# Antibody mutants against a HIT domain-containing protein

Target, a HIT domain-containing protein: MIGCPFCEILQNKSREIIWEDGLSFAIRDAYPISPGHTLIIPKRHVDSFWDCTQDEKMSLISGADWIKEDLQISFPSVDGWNLGVNVGAAAGQSVFHVHLHVVPRFEGDVEDPTGGVRGSMPGEANYHSA

Starting antibody Fv, with heavy and light chains each numbered sequentially: VH: EVQLVQSGAEVKKPGESLKISCKGSGYRFTRRYIGWVRQMPGKGLEWMGMIYPYNDEIYYSEKFKVQVTISADKSISTAYLQWSSLKASDTAMYYCARLDPDLGTALDYWGQGTLVTVSS VL: DIVMTQTPLSLSVTPGQPASISCRSSQSLLLEGFPDTLHWYLQKPGQSPQLLIYEVSNRASGVPDRFSGSGSGTDFTLKISRVEAEDVGVYYCMQQYQYPRTFGQGTKVEIK

All structures and effects on binding here are a prediction model's estimates, not measurements.

## Heavy Y to R at position 33

Problem: The starting antibody is the first template. How does this CDR-H1 mutant compare?

Solution: It comes out far ahead in the prediction and becomes the template. Heavy Y33 merely rests against target E16, whereas R33 forms a salt bridge with it and hydrogen-bonds to the target's I17 backbone. Matching the negative charge probably explains the gain.

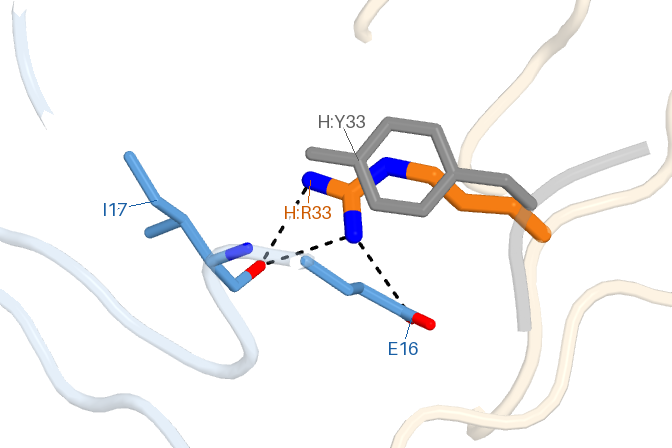
Heavy Y to R at position 33, with the old side chain gray, the new one orange, and target E16 and I17 blue. Only one of the repeated predictions is pictured each time, with dashes for its possible hydrogen bonds; some don't hold up in repeat predictions, and the text doesn't count them.

## Light F to E at position 34 and P to I at position 35

Problem: What do these neighboring CDR-L1 mutations do together?

Solution: The mutant scores far below the template and is dropped. Light F34 nestles among target P5, F6, I9, R15, I27 and A30, while light P35 meets target Y31. The mutant cannot be placed reliably. A charge in this largely nonpolar patch is plausibly costly, but neither mutation is isolated.

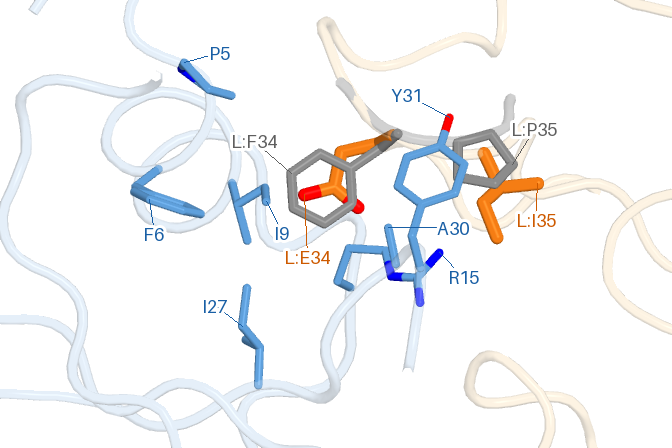
Light F to E at position 34 and P to I at position 35, with target P5, F6, I9 and Y31.

## Heavy G to Q at position 104

Problem: Does adding a polar side chain in CDR-H3 matter?

Solution: The prediction is about level, so the template stays. Heavy G104 only grazes target R15. Q104 hydrogen-bonds to it and to the target's D29 backbone, but heavy D102 loses its packing against target R28, perhaps offsetting those bonds.

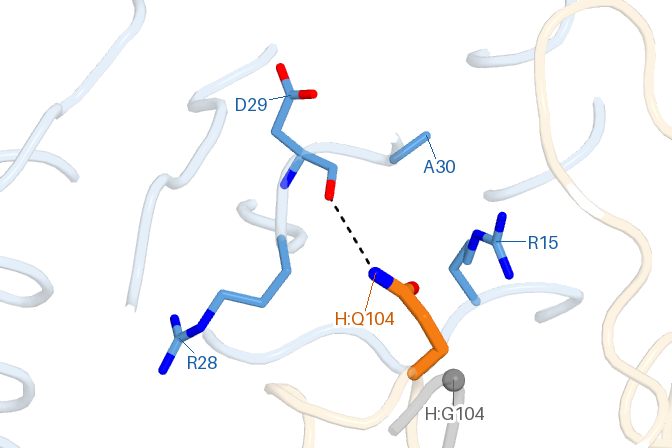
Heavy G to Q at position 104, with target R15, R28 and D29.

## Heavy D to G at position 102

Problem: What follows from removing this CDR-H3 acid?

Solution: The mutant roughly ties with the template, which is kept. Heavy D102 packs and forms a salt bridge with target R28, which glycine hardly reaches. That charge pair appears dispensable.

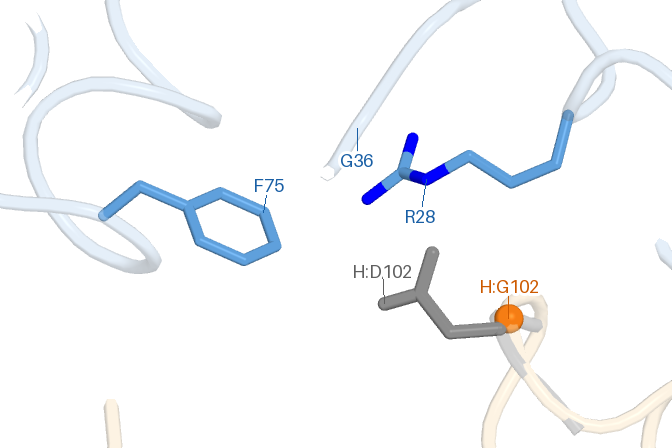
Heavy D to G at position 102, with target R28, G36 and F75.

## Light G to A at position 33

Problem: What does an extra methyl group do in CDR-L1?

Solution: It scores about even and is not kept. Light G33 and A33 both skim target A30 and Y31, and alanine adds only a faint touch on target V95.

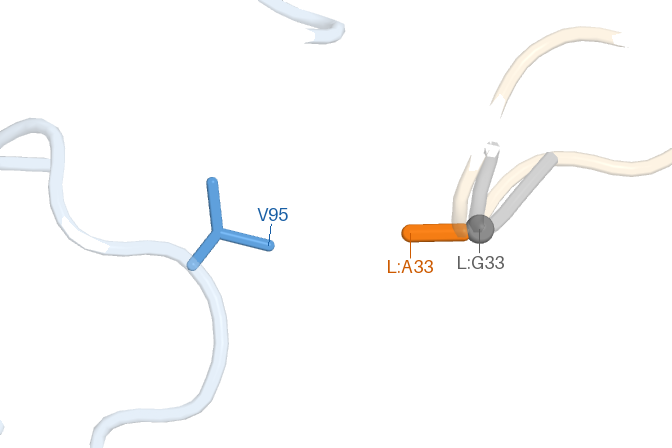
Light G to A at position 33, with target V95.

## Light G to F at position 33

Problem: How does an aromatic ring fare at the same position?

Solution: Again the result is level, and glycine stays. Light F33 reaches past glycine's glancing contacts to lie against target S94 and V95. There seems to be room here, but little reward for filling it.

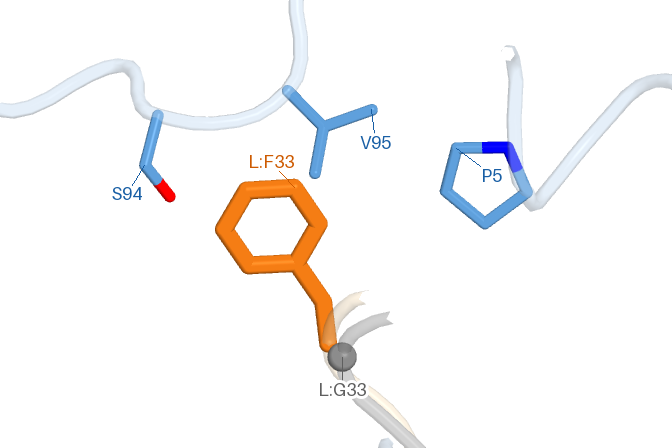
Light G to F at position 33, with target S94 and V95.

## Light L to R at position 30

Problem: Does a positive charge suit this CDR-L1 position?

Solution: The mutant scores alongside the template and is set aside. Light L30 and R30 both scarcely reach target E8, and no salt bridge forms.

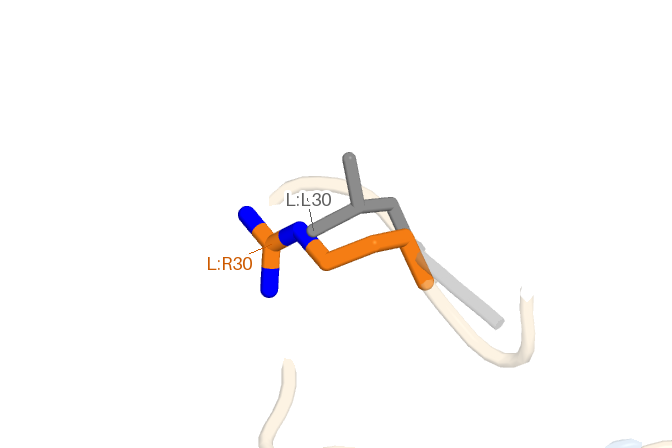
Light L to R at position 30, with no target residue near enough to draw.

## Heavy D to N at position 102 and light Y to L at position 97

Problem: What happens when both CDR3 loops change?

Solution: The mutant falls far behind and is discarded. In the template, heavy D102 pairs with target R28, while light Y97 hydrogen-bonds to target E8 and leans on S14. No trustworthy pose emerges for the mutant. Since heavy position 102 tolerates glycine, losing the tyrosine is the likelier cause, though it is not tested alone.

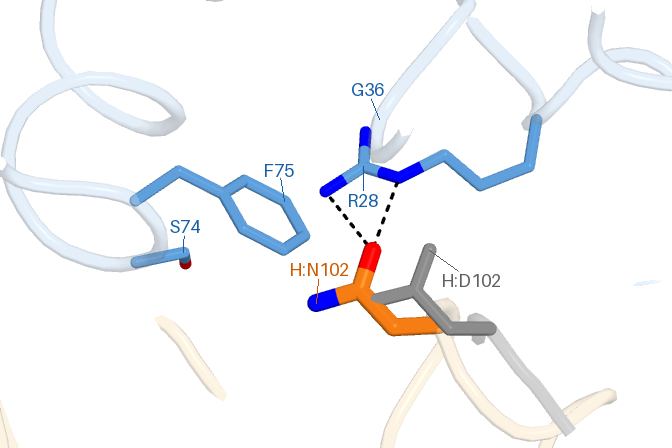
Heavy D to N at position 102, with target R28, S74 and F75.

## Heavy T to G at position 105

Problem: What is the effect of removing this CDR-H3 side chain?

Solution: The mutant scores above the template and replaces it. Heavy T105 presses against target E16. Glycine largely withdraws, and heavy R33 now packs against that glutamate, suggesting that threonine crowds a more useful partner.

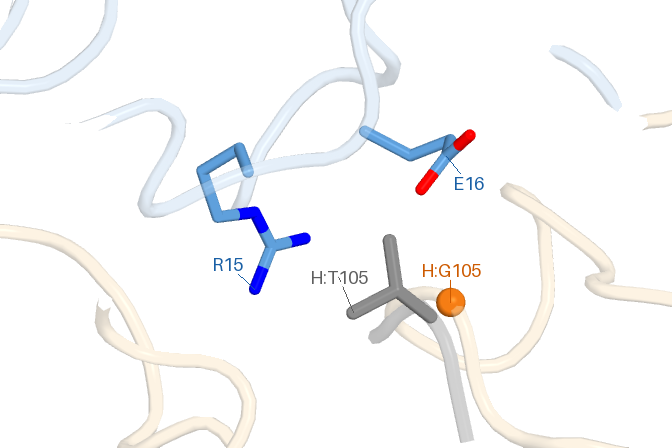
Heavy T to G at position 105, with target R15 and E16.

## Heavy R to Y at position 33

Problem: How does the original tyrosine fare alongside heavy G105?

Solution: It comes out far behind, so arginine stays. Heavy Y33 keeps the packing with target E16 and the bond to the I17 backbone, but cannot form the salt bridge. Charge therefore looks like the main difference.

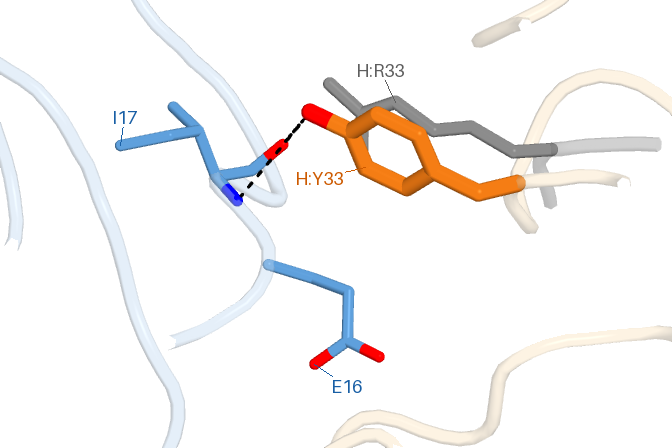
Heavy R to Y at position 33, with target E16 and I17.

## Heavy Y to W at position 52

Problem: Does a larger ring suit CDR-H2?

Solution: The mutant scores below the template and is dropped. Heavy Y52 lies against target I18 and hydrogen-bonds to its backbone. W52 instead meets target W19 and W66, apparently a poor exchange for that bond and fit.

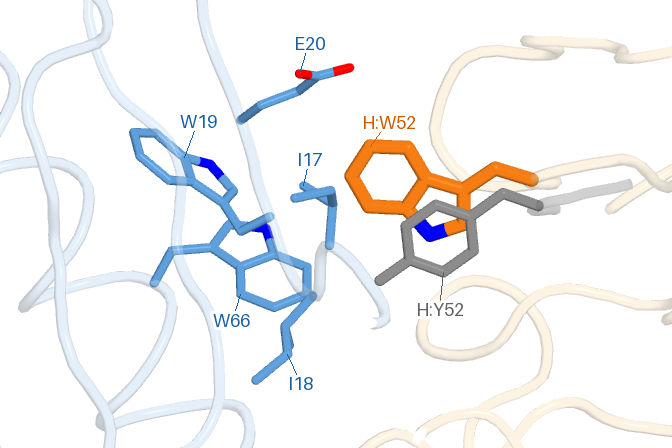
Heavy Y to W at position 52, with target I18, W19 and W66.

## Heavy E to Y at position 57 and D to Y at position 102

Problem: What if two acids become tyrosines?

Solution: The pair lands behind in the prediction and is not kept. Heavy E57 sits near the like-charged target E20, while Y57 finds no stable partner. Heavy Y102 gives up the salt bridge to target R28, but packs against target I18, R28, G36 and L71 and hydrogen-bonds to R28 and D70. Light E55 also switches its salt bridge from target R15 to R28. These contacts do not clearly explain the decline.

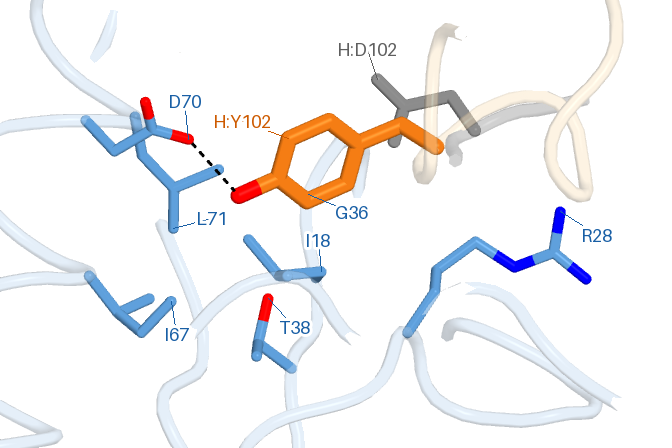
Heavy D to Y at position 102, with target I18, R28, D70 and L71.

## Heavy L to T at position 99 and G to Q at position 104

Problem: How do two polar CDR-H3 mutations fare together?

Solution: They come out ahead, and both enter the template. Heavy T99 hydrogen-bonds to target E16, which L99 only brushes. Heavy Q104 bonds to target R15 and the D29 backbone, where glycine has no lasting contact. Q104 alone is neutral, but on a template with heavy T105, so the credit cannot be divided.

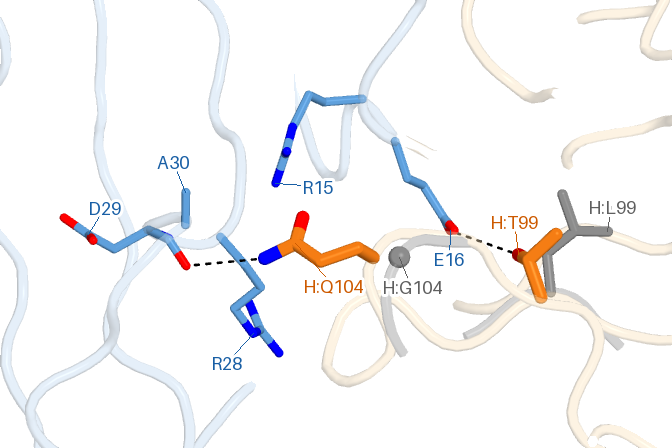
Heavy L to T at position 99 and G to Q at position 104, with target R15, E16 and D29.

## Heavy G to S at position 105

Problem: What does a small polar side chain do here?

Solution: Serine scores below glycine, which stays. Heavy S105 packs against target E16, which G105 hardly meets, and heavy P101 loses its contact there. As with threonine, a side chain seems to disturb the fit around this glutamate.

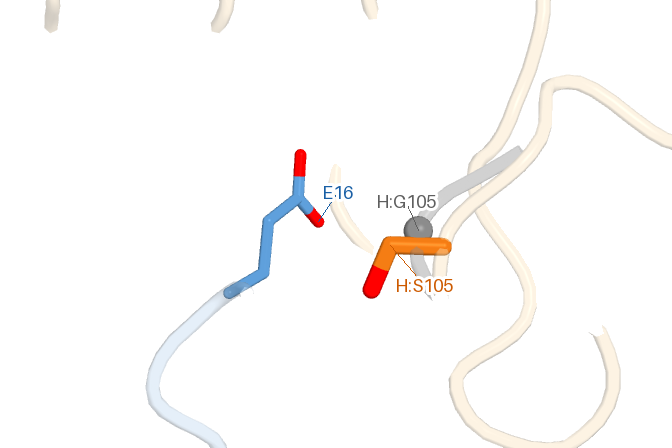
Heavy G to S at position 105, with target E16.

## Light E to I at position 32

Problem: Does making this CDR-L1 residue nonpolar matter?

Solution: The prediction hardly moves, and the template stands. Light E32 skims target G3 and P5, and I32 only P5, so the position looks peripheral.

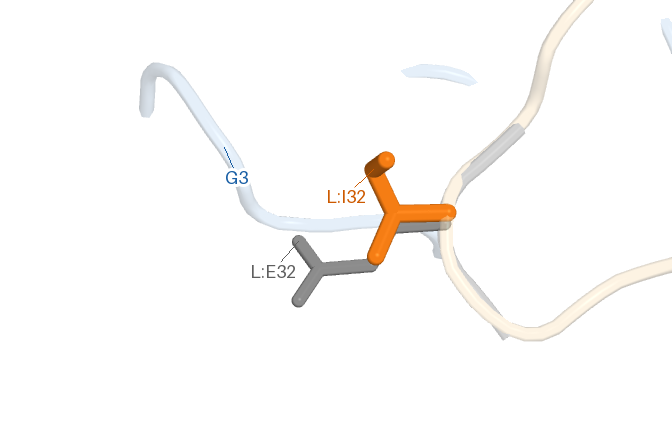
Light E to I at position 32, with target G3.

## Heavy Y to Q at position 59 and light P to V at position 35

Problem: What comes of replacing rings in CDR-H2 and CDR-L1?

Solution: The mutant comes out behind and is set aside. Heavy Q59 loses tyrosine's packing against target K13. Light V35 keeps the backbone bond to target R15 but loses proline's contact with Y31. Either loss could be responsible.

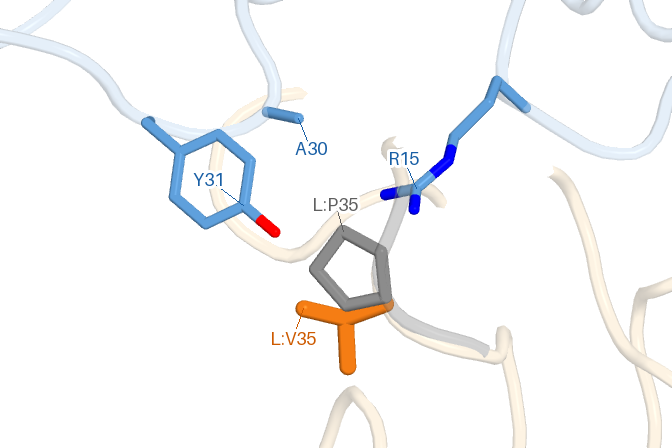
Light P to V at position 35, with target R15, A30 and Y31.

## Light P to Y at position 35

Problem: How does tyrosine compare with this proline?

Solution: It scores below the template, so proline stays. Both residues bond through their backbone to target R15 and pack against target Y31. The contacts leave the result unexplained, though proline's rigidity may help shape the loop.

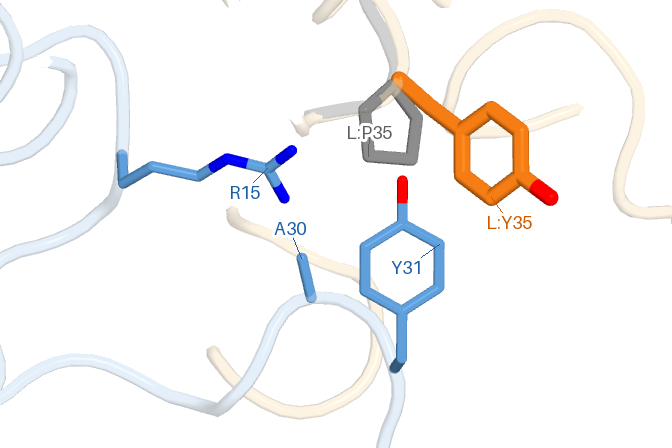
Light P to Y at position 35, with target R15, A30 and Y31.

## The resulting design

The best design comes out far ahead of the start, with a confidently predicted interface. Its mutations are all in the heavy chain: Y to R at position 33, L to T at position 99, G to Q at position 104 and T to G at position 105.

Final sequence: VH: EVQLVQSGAEVKKPGESLKISCKGSGYRFTRRRIGWVRQMPGKGLEWMGMIYPYNDEIYYSEKFKVQVTISADKSISTAYLQWSSLKASDTAMYYCARTDPDLQGALDYWGQGTLVTVSS VL: DIVMTQTPLSLSVTPGQPASISCRSSQSLLLEGFPDTLHWYLQKPGQSPQLLIYEVSNRASGVPDRFSGSGSGTDFTLKISRVEAEDVGVYYCMQQYQYPRTFGQGTKVEIK

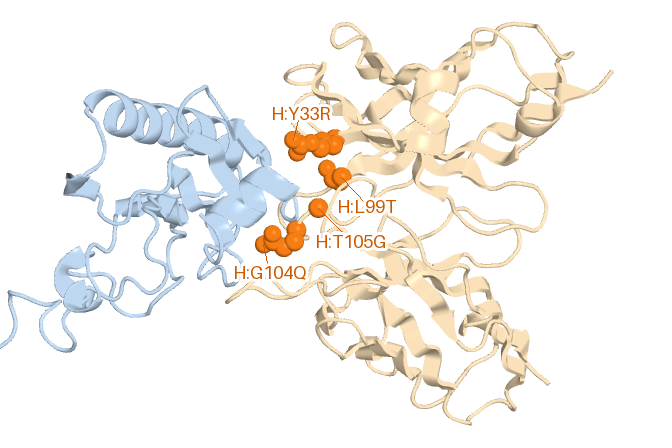
The final complex, with the target pale blue, the antibody pale orange and the mutated side chains as orange spheres.

## What this target wants from a binder

Most clearly, the predictions favor positively charged heavy R33 against target E16, with glycine at heavy position 105 leaving room. As a pair, they also favor polar heavy T99 and Q104, which hydrogen-bond to target E16, R15 and D29.

They support keeping heavy Y52 against target I18 and light P35 against target Y31. Aromatic light F34 in the target's P5, F6 and I9 patch, and light Y97 at target E8, also look important, though only double mutants test them.

The mutations to avoid are those that remove the charge at heavy position 33, add a side chain at heavy 105, enlarge heavy Y52 or replace light P35. Those tried at light positions 30, 32 and 33 change little, and extra contacts alone do not ensure better predicted binding.